Replacements in a minibinder against a DUF2202 protein

The target was a DUF2202 domain-containing protein from Thermococcaceae.

Target sequence: MDMVLQLIEKYNLTDPVEGKGIGEFSNPEIQALYNQLVARGEESEIEALKVGALIEEIDIKDLEEWLSKVDNEDIKIVFENLMEGSKNHLRAFTKVLANNYGVKYSPQVLSEEEYQSIVGN

Starting binder: MHLRIGLAMAYVYKAIAPKFDTEELKKFAEEQKKNLEILAKLVEETDDERLKAMAKHVNEEIEVYSEMIEELN

Structure prediction before any mutation:
């Protein structure tokens, strides 16, 4: 949904994590996202796999934005490697959902076209 | 647009880690950690203030994946 994408695009680097670090974030929107995803993922293996796929969609969009704005070629290569890893994990999670549970995952952050370009490989 | 989202997502993975296949999640965490370690070195050396601001969060993310790998053993 556009809400998660808005967090990726608009959130700045000031004060994202404070204190103990375990599930405590100073930004209330990030805290709410964390709480929601953990609650969903703890419900079942199917929901955990869906949360994993969603996490990878989020990471892919975040890395795409970084790649569009960063000039350092060595750092861009690392971002590209991280993004390829996220694509591999998205493929793995969605394959397990389909093959083991008969569940067709639908993208929540990526466009359908972008999602199919990743998982159709 | 920030790897701080990535830190929050790493914490989600750690919290729900028991729901995943142990060996597959360990492979994932090790791959992420390797790339993040390279990133940490590069962001420490840059003059770009946005990238320098990441360094703390990248190191924290590395720690989260390290703890997750240890707990999965």
């Amino acid at each position: 949904m556009d809400m998660v994408l808005q967090l990726i695009e608009k959130y700045n680097l000031t004060d994202p994590v404070e204190g103990k670090g375990i599930g405590e974030f100073s930004n209330p929107e990030i805290q709410a996202l964390y709480n929601q995803l953990v609650a969903r993922g703890e419900e079942s293996e199917i929901e955990a796999l869906k949360v994993g796929a969603l996490i990878e969609e989020i990471d892919i969009k975040d890395l795409e934005e970084w790649l569009s704005k960063v000039d350092n070629e060595d750092i861009k290569i690392v971002f590209e490697n991280l993004m390829e890893g996220s694509k591999n994990h998205l493929r793995a999670f969605t394959k397990v959902l389909a093959n083991n549970y008969g569940v067709k995952y639908s993208p929540q952050v990526l466009s359908e076209e972008e999602y199919q370009s990743i998982v159709g490989n | 647009m920030h790897l701080r989202i990535g830190l929050a997502m790493a914490y989600v993975y750690k919290a729900i880690a028991p729901k995943f296949d142990t060996e597959e999640l360990k492979k994932f965490a090790e791959e992420q950690k390797k790339n993040l370690e390279i990133l940490a070195k590069l962001v420490e050396e840059t003059d770009d203030e946005r990238l320098k601001a990441m360094a703390k969060h990248v190191n924290e993310e590395i720690e989260v994946y390290s703890e997750m790998i240890e707990e999965l053993n």

All structures and effects on binding here are a model's predictions, plausible guesses rather than measurements.

The starting binder served as the reference, and the first mutant carried Arg4His, Met9Ile, Gln32Arg and Thr46Ser. Arg4 had touched target Tyr11, Met9 target Leu33, Leu37, Ile55 and Ile58, and Gln32 target His89; Thr46 had no stable partner. The binding outlook was likely negative. Arg32 formed a salt bridge with target Asp59, but His4 made only glancing contact, and Ile9, perhaps too short, kept just Ile55 of the old hydrophobic patch.

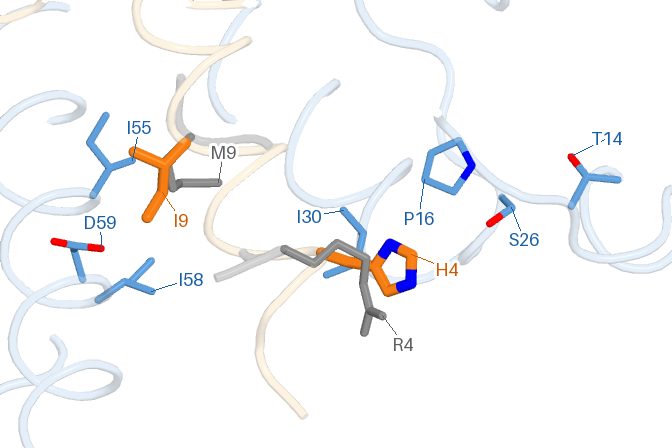
Arg4His and Met9Ile near target Pro16, Ile55 and Asp59, with old side chains gray, new ones orange and target residues blue. Throughout, dashed lines are the polar contacts of just the one model drawn; the text counts only contacts that most of the models share.

Next came Arg4Leu, Tyr11Phe, Glu31Arg and Ile38Met. Binder Tyr11 had lain against target Gly21, Ile22, Phe25 and Tyr34, Glu31 had grazed target His89, and Ile38 had met target Val78. Modelled with the target, this mutant seemed a weaker binder. Phe11 lost Gly21 and Ile22, suggesting that the hydroxyl extended the ring's reach. Arg31's new hydrogen bond to the target Asn81 backbone apparently did not compensate.

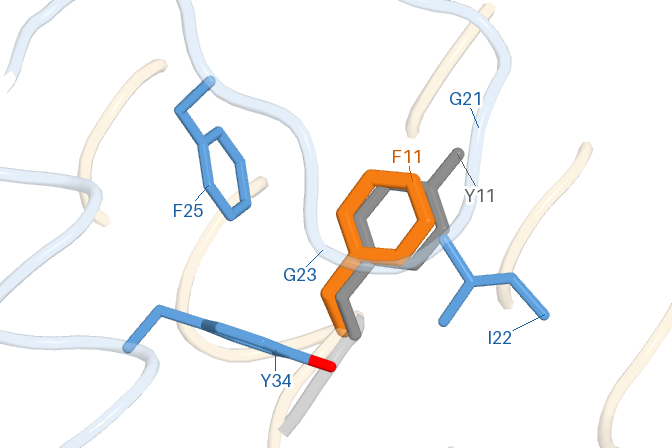
Tyr11Phe with target Gly21, Ile22, Phe25 and Tyr34.

His2Phe, Tyr11Val, Glu31Ser and Leu36Ala followed. His2 had hydrogen-bonded to the backbone of target Tyr11 and Asn12, and Leu36 had rested on target Leu82. With these replacements, binding was expected to weaken greatly. The binder shifted, Phe2 settled on target Asp62, and the three shortened side chains found no lasting partners, probably leaving gaps.

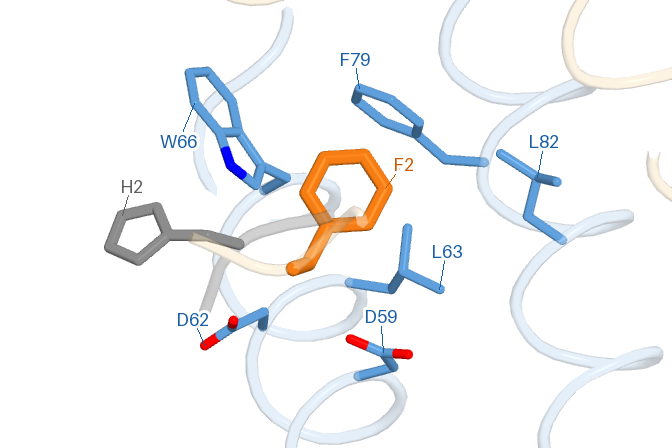
His2Phe near target Asp62 and Trp66, with the old binder superimposed on the new pose.

Another mutant combined Leu3Trp, Met9Leu, Ile38Met and Leu39Ile. Leu3 had brushed target Asp62, Leu63 and Trp66, and Leu39 had covered target Val78 and Phe79. The predicted outlook was strongly negative. Met38 and Ile39 kept their partners, but Trp3 lay on target Tyr11 and binder Met1 left target Trp66 and Lys69. Leu9, like Ile9, missed target Leu33 and Leu37, so branched side chains may fit there less well than flexible methionine.

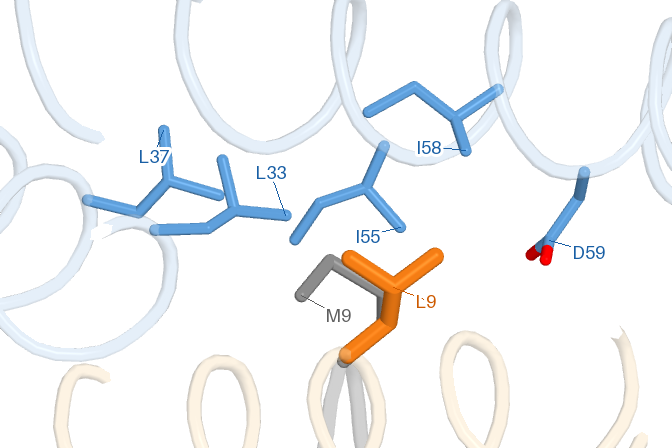
Met9Leu among target Leu33, Leu37, Ile55, Ile58 and Asp59.

Arg4Trp, Ile16Asn and Arg50Asp were tried together. Ile16 had sat against target Val38, Gly41 and Val51, and Arg50 had hydrogen-bonded to the target Lys69 backbone. The modelled complex suggested a much weaker binder. In a changed pose, Trp4 occupied target Ile30 and Leu33, Asn16 moved to target Leu49, and Asp50 lost the hydrogen bond. A bulky ring and a polar group on a nonpolar patch may both have dislodged the first helix.

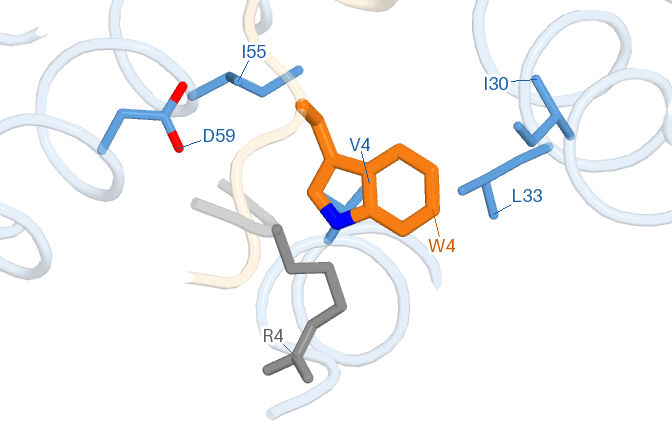
Arg4Trp near target Ile30 and Leu33, with the old binder superimposed on the new pose.

The next replacements were His2Arg, Arg4Phe, Ala15Asn and Ile38Phe. Of the old residues, Ala15 had touched target Val38. Binding was predicted to fall sharply. Asn15 added a hydrogen bond to target Tyr34, Phe4 met target Pro16 and Val17, and Phe38 stayed on target Val78. Arg2, however, lacked histidine's hydrogen bonds, which possibly loosened the binder's N-terminus.

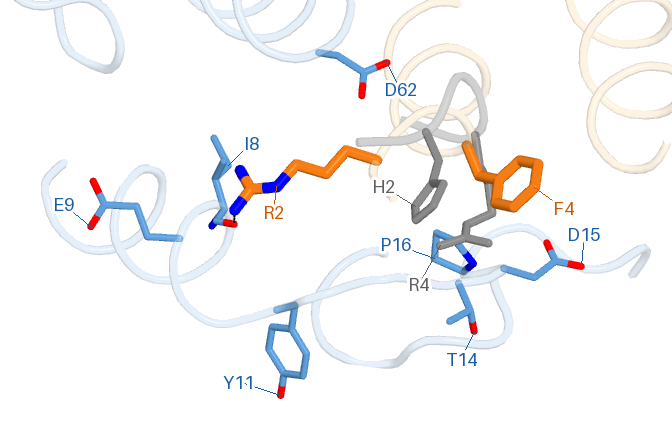
His2Arg and Arg4Phe near target Tyr11, Pro16 and Asp62.

Ala15Arg, Leu36Phe and Ile38Phe enlarged residues that had contacted target Val38, Leu82 and Val78, respectively. The binding outlook was likely very poor. Both phenylalanines kept their partners, and Arg15 gained a hydrogen bond to target Tyr34 and a salt bridge with target Glu42. These contacts did not explain the decline, although binder Ile16 losing Val38 hinted at crowding.

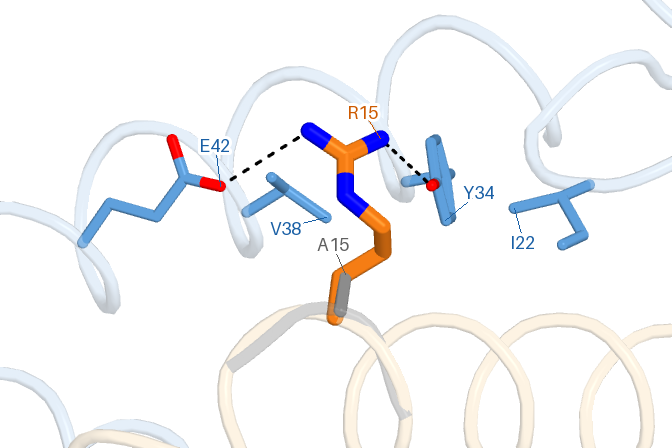
Ala15Arg with target Tyr34, Val38 and Glu42.

His2Leu, Tyr11Lys, Ile16Gln and Leu36Trp came next, at positions that had met target Tyr11 to Leu13, the Phe25 patch, the Val51 patch and Leu82. In the model, this mutant appeared a far weaker binder. The pose changed, Leu2 moved to target Ile58, and Trp36 stayed on Leu82. Lys11 and Gln16 only skimmed the target, probably because polar ends suit those largely nonpolar patches poorly.

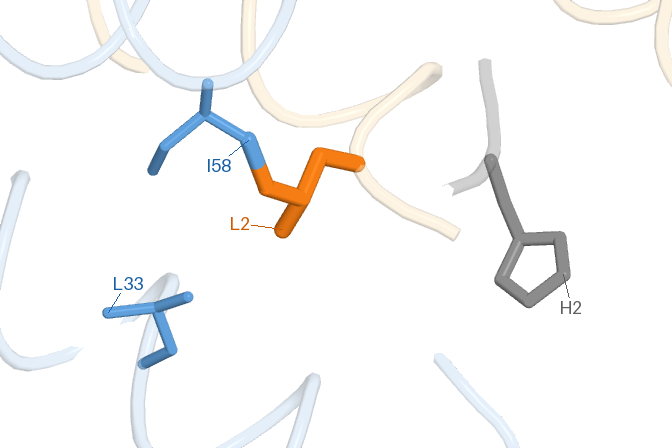
His2Leu near target Leu33 and Ile58, with the old binder superimposed on the new pose.

Arg4His was then combined with Asn35Met and Leu42Phe. Asn35 had touched target Leu82, and Leu42 target Asp74 and Ile75. With these in place, binding was expected to weaken. Both larger residues additionally reached target Val78, but His4 had no stable partner, binder Leu36 left Leu82, and binder Met1 left target Trp66 and Lys69. Added bulk seemingly traded one contact for another.

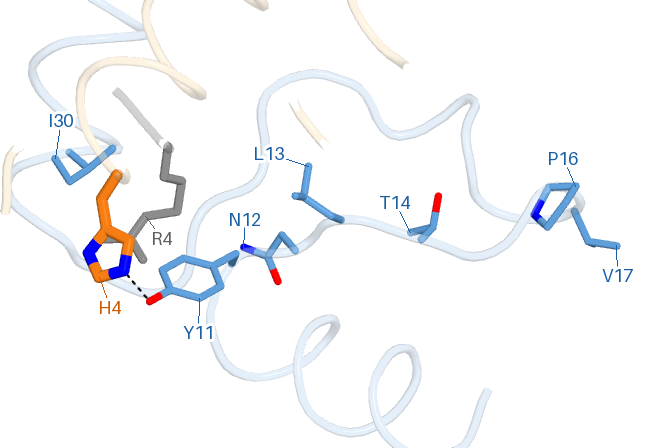
Arg4His near target Tyr11, Pro16 and Ile30.

Leu7Ile, Ala15Leu and Leu42Ala followed. Leu7 had lacked a regular partner, while Ala15 had met target Val38, and Leu42 target Asp74 and Ile75. The computed outlook was markedly negative. Ile7 remained free, Ala42 kept only Ile75, and Leu15 exchanged Val38 for faint contact with target Gly41 and Glu42. Every enlargement of Ala15 had accompanied a large decline, suggesting little room there.

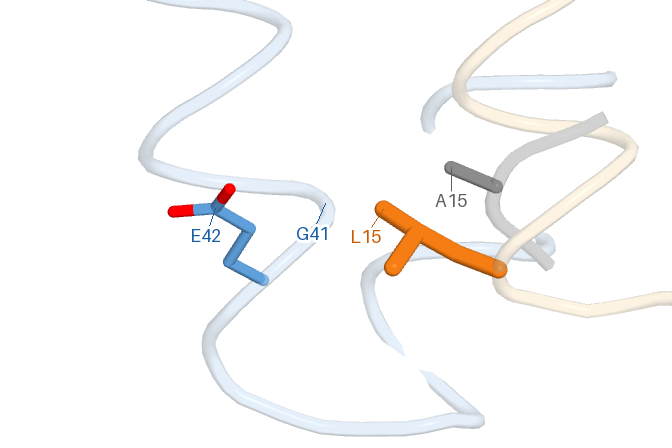
Ala15Leu near target Gly41 and Glu42, with the old binder superimposed on the new pose.

The next mutant carried Arg4Gly, Ala8Leu and His57Phe. Arg4 had touched target Tyr11, Ala8 only target Phe25, and His57 had grazed target Val17. Modelled in the complex, it seemed about as good a binder as the reference, which was retained. Leu8 spread across target Phe25, Ile30, Leu33 and Tyr34, and Phe57 met target Pro16. Gly4 had no partner and binder Met9 lost Leu33, so gains and losses may have cancelled.

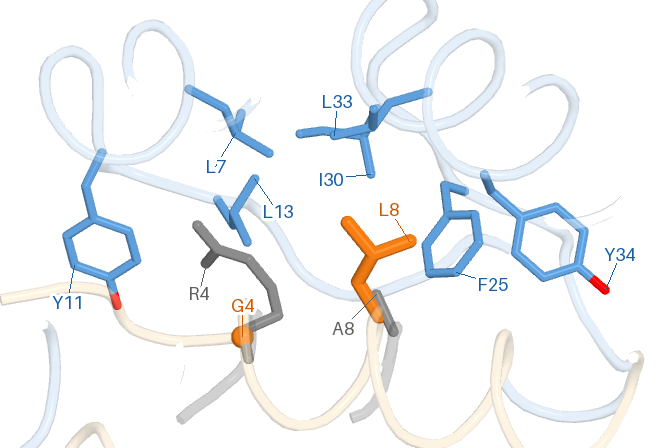
Ala8Leu and Arg4Gly with target Tyr11, Phe25, Ile30, Leu33 and Tyr34.

Leu3Ile, Val12Thr and Leu39Val were applied together. Val12 had nestled among target Tyr34, Leu37, Val38 and Ile55, and Leu39 had spanned target Val78 and Phe79. Binding was predicted to weaken substantially. Ile3 had no stable partner and Val39 fell short of Phe79. Thr12 kept valine's neighbours, but placing a hydroxyl in such hydrophobic surroundings was probably costly.

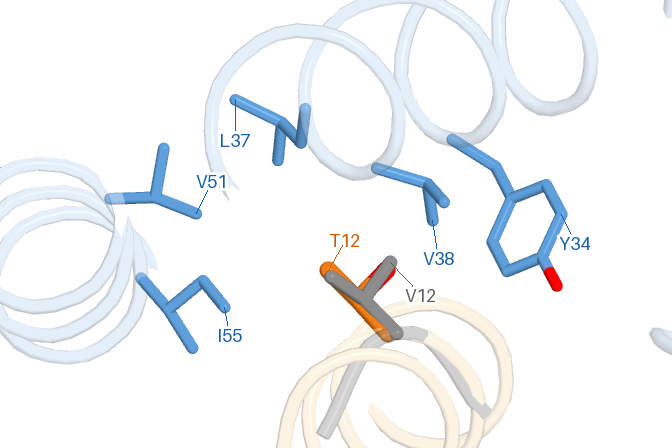
Val12Thr among target Tyr34, Leu37, Val38 and Ile55.

Arg4Glu, Ile16Leu and Gln32Arg came next, where the old residues had met target Tyr11, the Val38, Gly41 and Val51 patch, and His89. The binding outlook was likely positive, and this mutant became the reference. In a shifted pose, Glu4 lay against target Phe25 and Ile30 and hydrogen-bonded to target Ser26 and the backbone of Ser26 and Asn27. Leu16 contacted target Gly41, Glu42 and Val51, while Arg32 bridged to target Asp59. A carboxylate is well suited to accepting hydrogen bonds from a loop, so Glu4 plausibly helped, especially as the same Arg32 bridge had appeared in a losing mutant. No replacement was isolated, however.

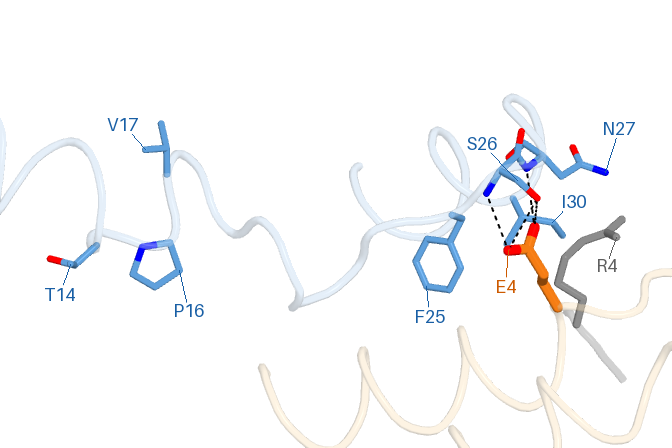
Arg4Glu with target Phe25, Ser26, Asn27 and Ile30.

Met1Lys, Ile5Val and Leu16Met were made on this new reference. Met1 had engaged target Glu65 and Trp66, Ile5 target Ile58 and Asp62, and Leu16 target Gly41, Glu42 and Val51. The modelled mutant appeared a weaker binder. Met16 traded Glu42 for target Ala48, while Lys1 left its site and Val5 scarcely reached the target. Lost packing near the binder's N-terminus was a likely cause.

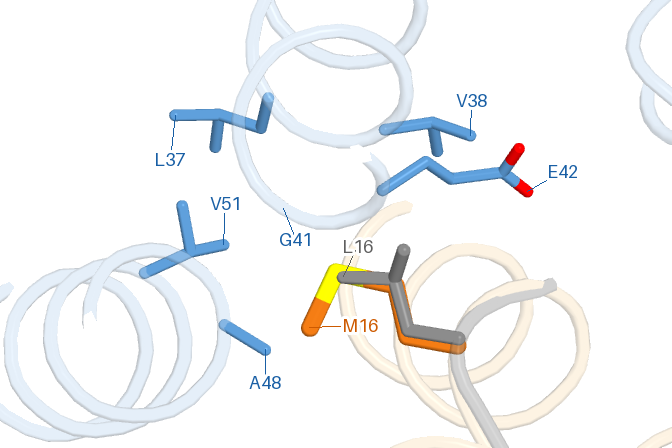
Leu16Met with target Gly41, Glu42, Ala48 and Val51.

Ala8Leu, Pro18Lys, Asn35Asp and Arg50Glu followed. Ala8 had touched target Phe25, Pro18 nothing consistently, Asn35 target Leu82, and Arg50 target Trp66 and the Lys69 backbone. Binding was expected to strengthen, and all four were carried into the reference. Leu8 filled the space among target Phe25, Ile30, Leu33, Tyr34 and Ile55, and Glu50 formed a salt bridge with Lys69. Asp35 stayed on Leu82, and binder Tyr13 gained a hydrogen bond to target His89. Lys18 found no partner, though removing proline may have steadied the helix. Since Leu8 had earlier appeared in a neutral mutant, the gain probably depended on the combination.

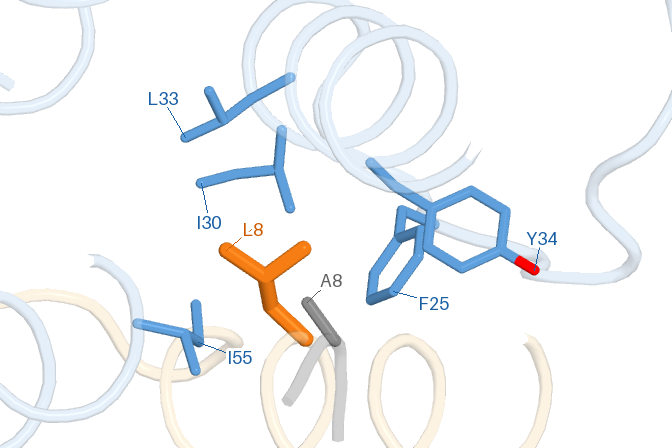
Ala8Leu among target Phe25, Ile30, Leu33, Tyr34 and Ile55.

The next mutant carried Leu3Phe, Leu8Val, Phe28Ala and Leu42Gln. Leu3 had rested on target Trp66, Leu8 in its hydrophobic pocket, Phe28 on target Glu56 and His89, and Leu42 on target Asp74 and Ile75. The predicted outlook was strongly negative. Phe3 kept Trp66, but the binder shifted, Val8 lost target Ile30 and Ile55, Ala28 lost Glu56, and Gln42 made only slight contact. Reduced hydrophobic packing plausibly explained this.

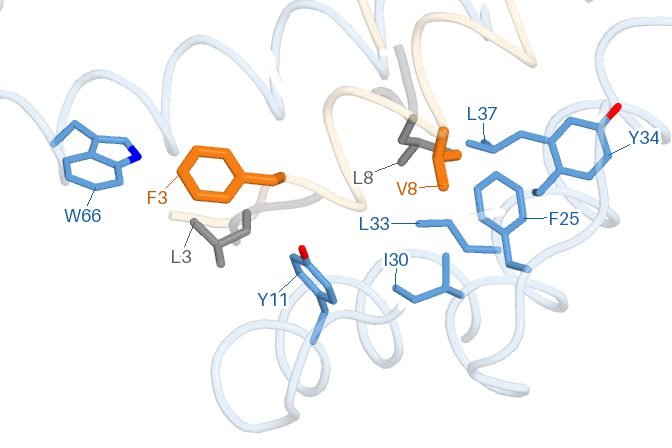
Leu8Val and Leu3Phe with target Phe25, Ile30, Leu33, Tyr34 and Trp66.

Leu3Ile, Glu4Gln and Gly6Lys were tried next. Leu3 had touched target Trp66, Glu4 had bonded to target Ser26 and Asn27, and Gly6 had grazed target Asp59. In the modelled complex, the mutant seemed a weaker binder. Lys6 made salt bridges with target Asp59 and Asp62, but Ile3 left Trp66 and Gln4 abandoned the loop for target Val17. Glutamine resembles glutamate in shape, so the charge may have mattered.

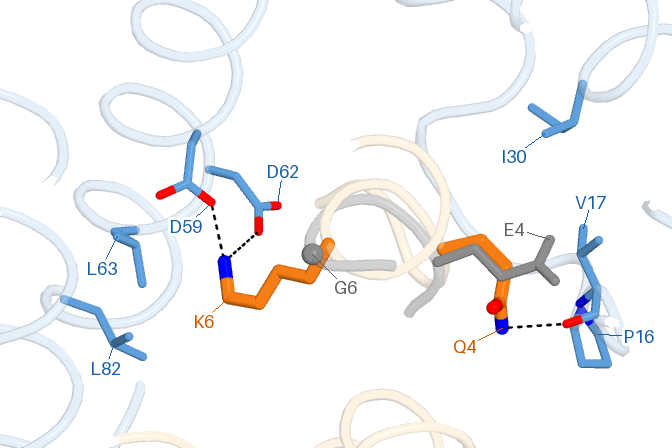
Glu4Gln and Gly6Lys near target Val17, Ile30, Asp59 and Asp62.

Another mutant combined Tyr11Phe, Phe20Leu, Leu36Gln and Glu50Asp. Binder Tyr11 had contacted target Phe25 and Tyr34, Phe20 target Ala48, Leu49 and Phe93, Leu36 target Leu82, and Glu50 target Trp66 and Lys69. Binding was predicted to weaken. Phe11 and Leu20 kept their partners, but polar Gln36 left Leu82, and Asp50, presumably too short, lost the salt bridge.

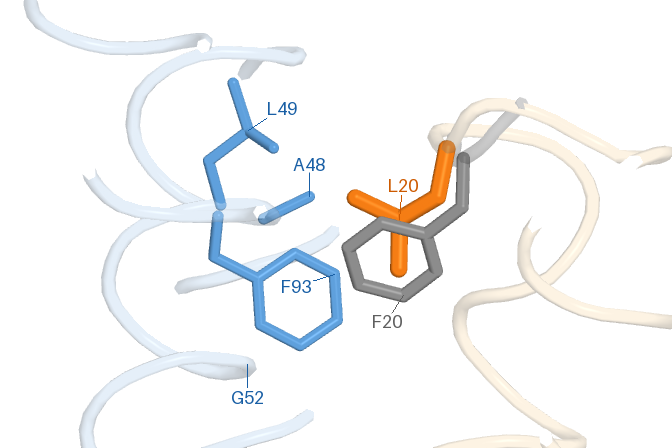
Phe20Leu with target Ala48, Leu49 and Phe93.

The best design overall therefore carried Arg4Glu, Ala8Leu, Ile16Leu, Pro18Lys, Gln32Arg, Asn35Asp and Arg50Glu. It was predicted to bind far better than the starting binder, with a confidently modelled interface.

Final binder: MHLEIGLLMAYVYKALAKKFDTEELKKFAEERKKDLEILAKLVEETDDEELKAMAKHVNEEIEVYSEMIEELN

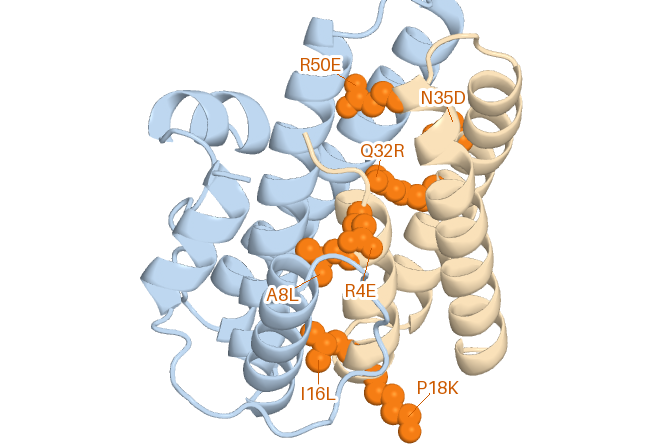
The whole final complex, with the target pale blue, the binder pale orange and side chains differing from the start as orange spheres.

Because replacements always came in groups, lessons about single positions remained inferences. The predictions favored a well-fitted, largely hydrophobic first helix: binder Leu8 in the pocket of target Phe25, Ile30, Leu33, Tyr34 and Ile55, Met9 on Ile55, Tyr11 on Phe25 and Tyr34, Val12 by Leu37, small Ala15 on Val38, and Leu16 by Val51. Binder Tyr13, Phe20 and Phe28 supplied rings around target His89 and Phe93. Aliphatic binder residues at 36, 38, 39 and 42 covered the target's Ile75 to Leu82 stretch, while Met1, Leu3, Leu51 and Met54 surrounded target Trp66.

The favored polar residues had both suitable chemistry and reach: binder His2 and Glu4 at the target's Ser26 and Asn27 loop, Arg32 at target Asp59, and Glu50 at target Lys69. The predictions argued against polar side chains at binder positions 12, 16, 36 and 42, larger ones at 15 and 38, shorter ones at 39 and 50, and giving up tyrosine at 11. New salt bridges did not rescue mutants that lost packing elsewhere.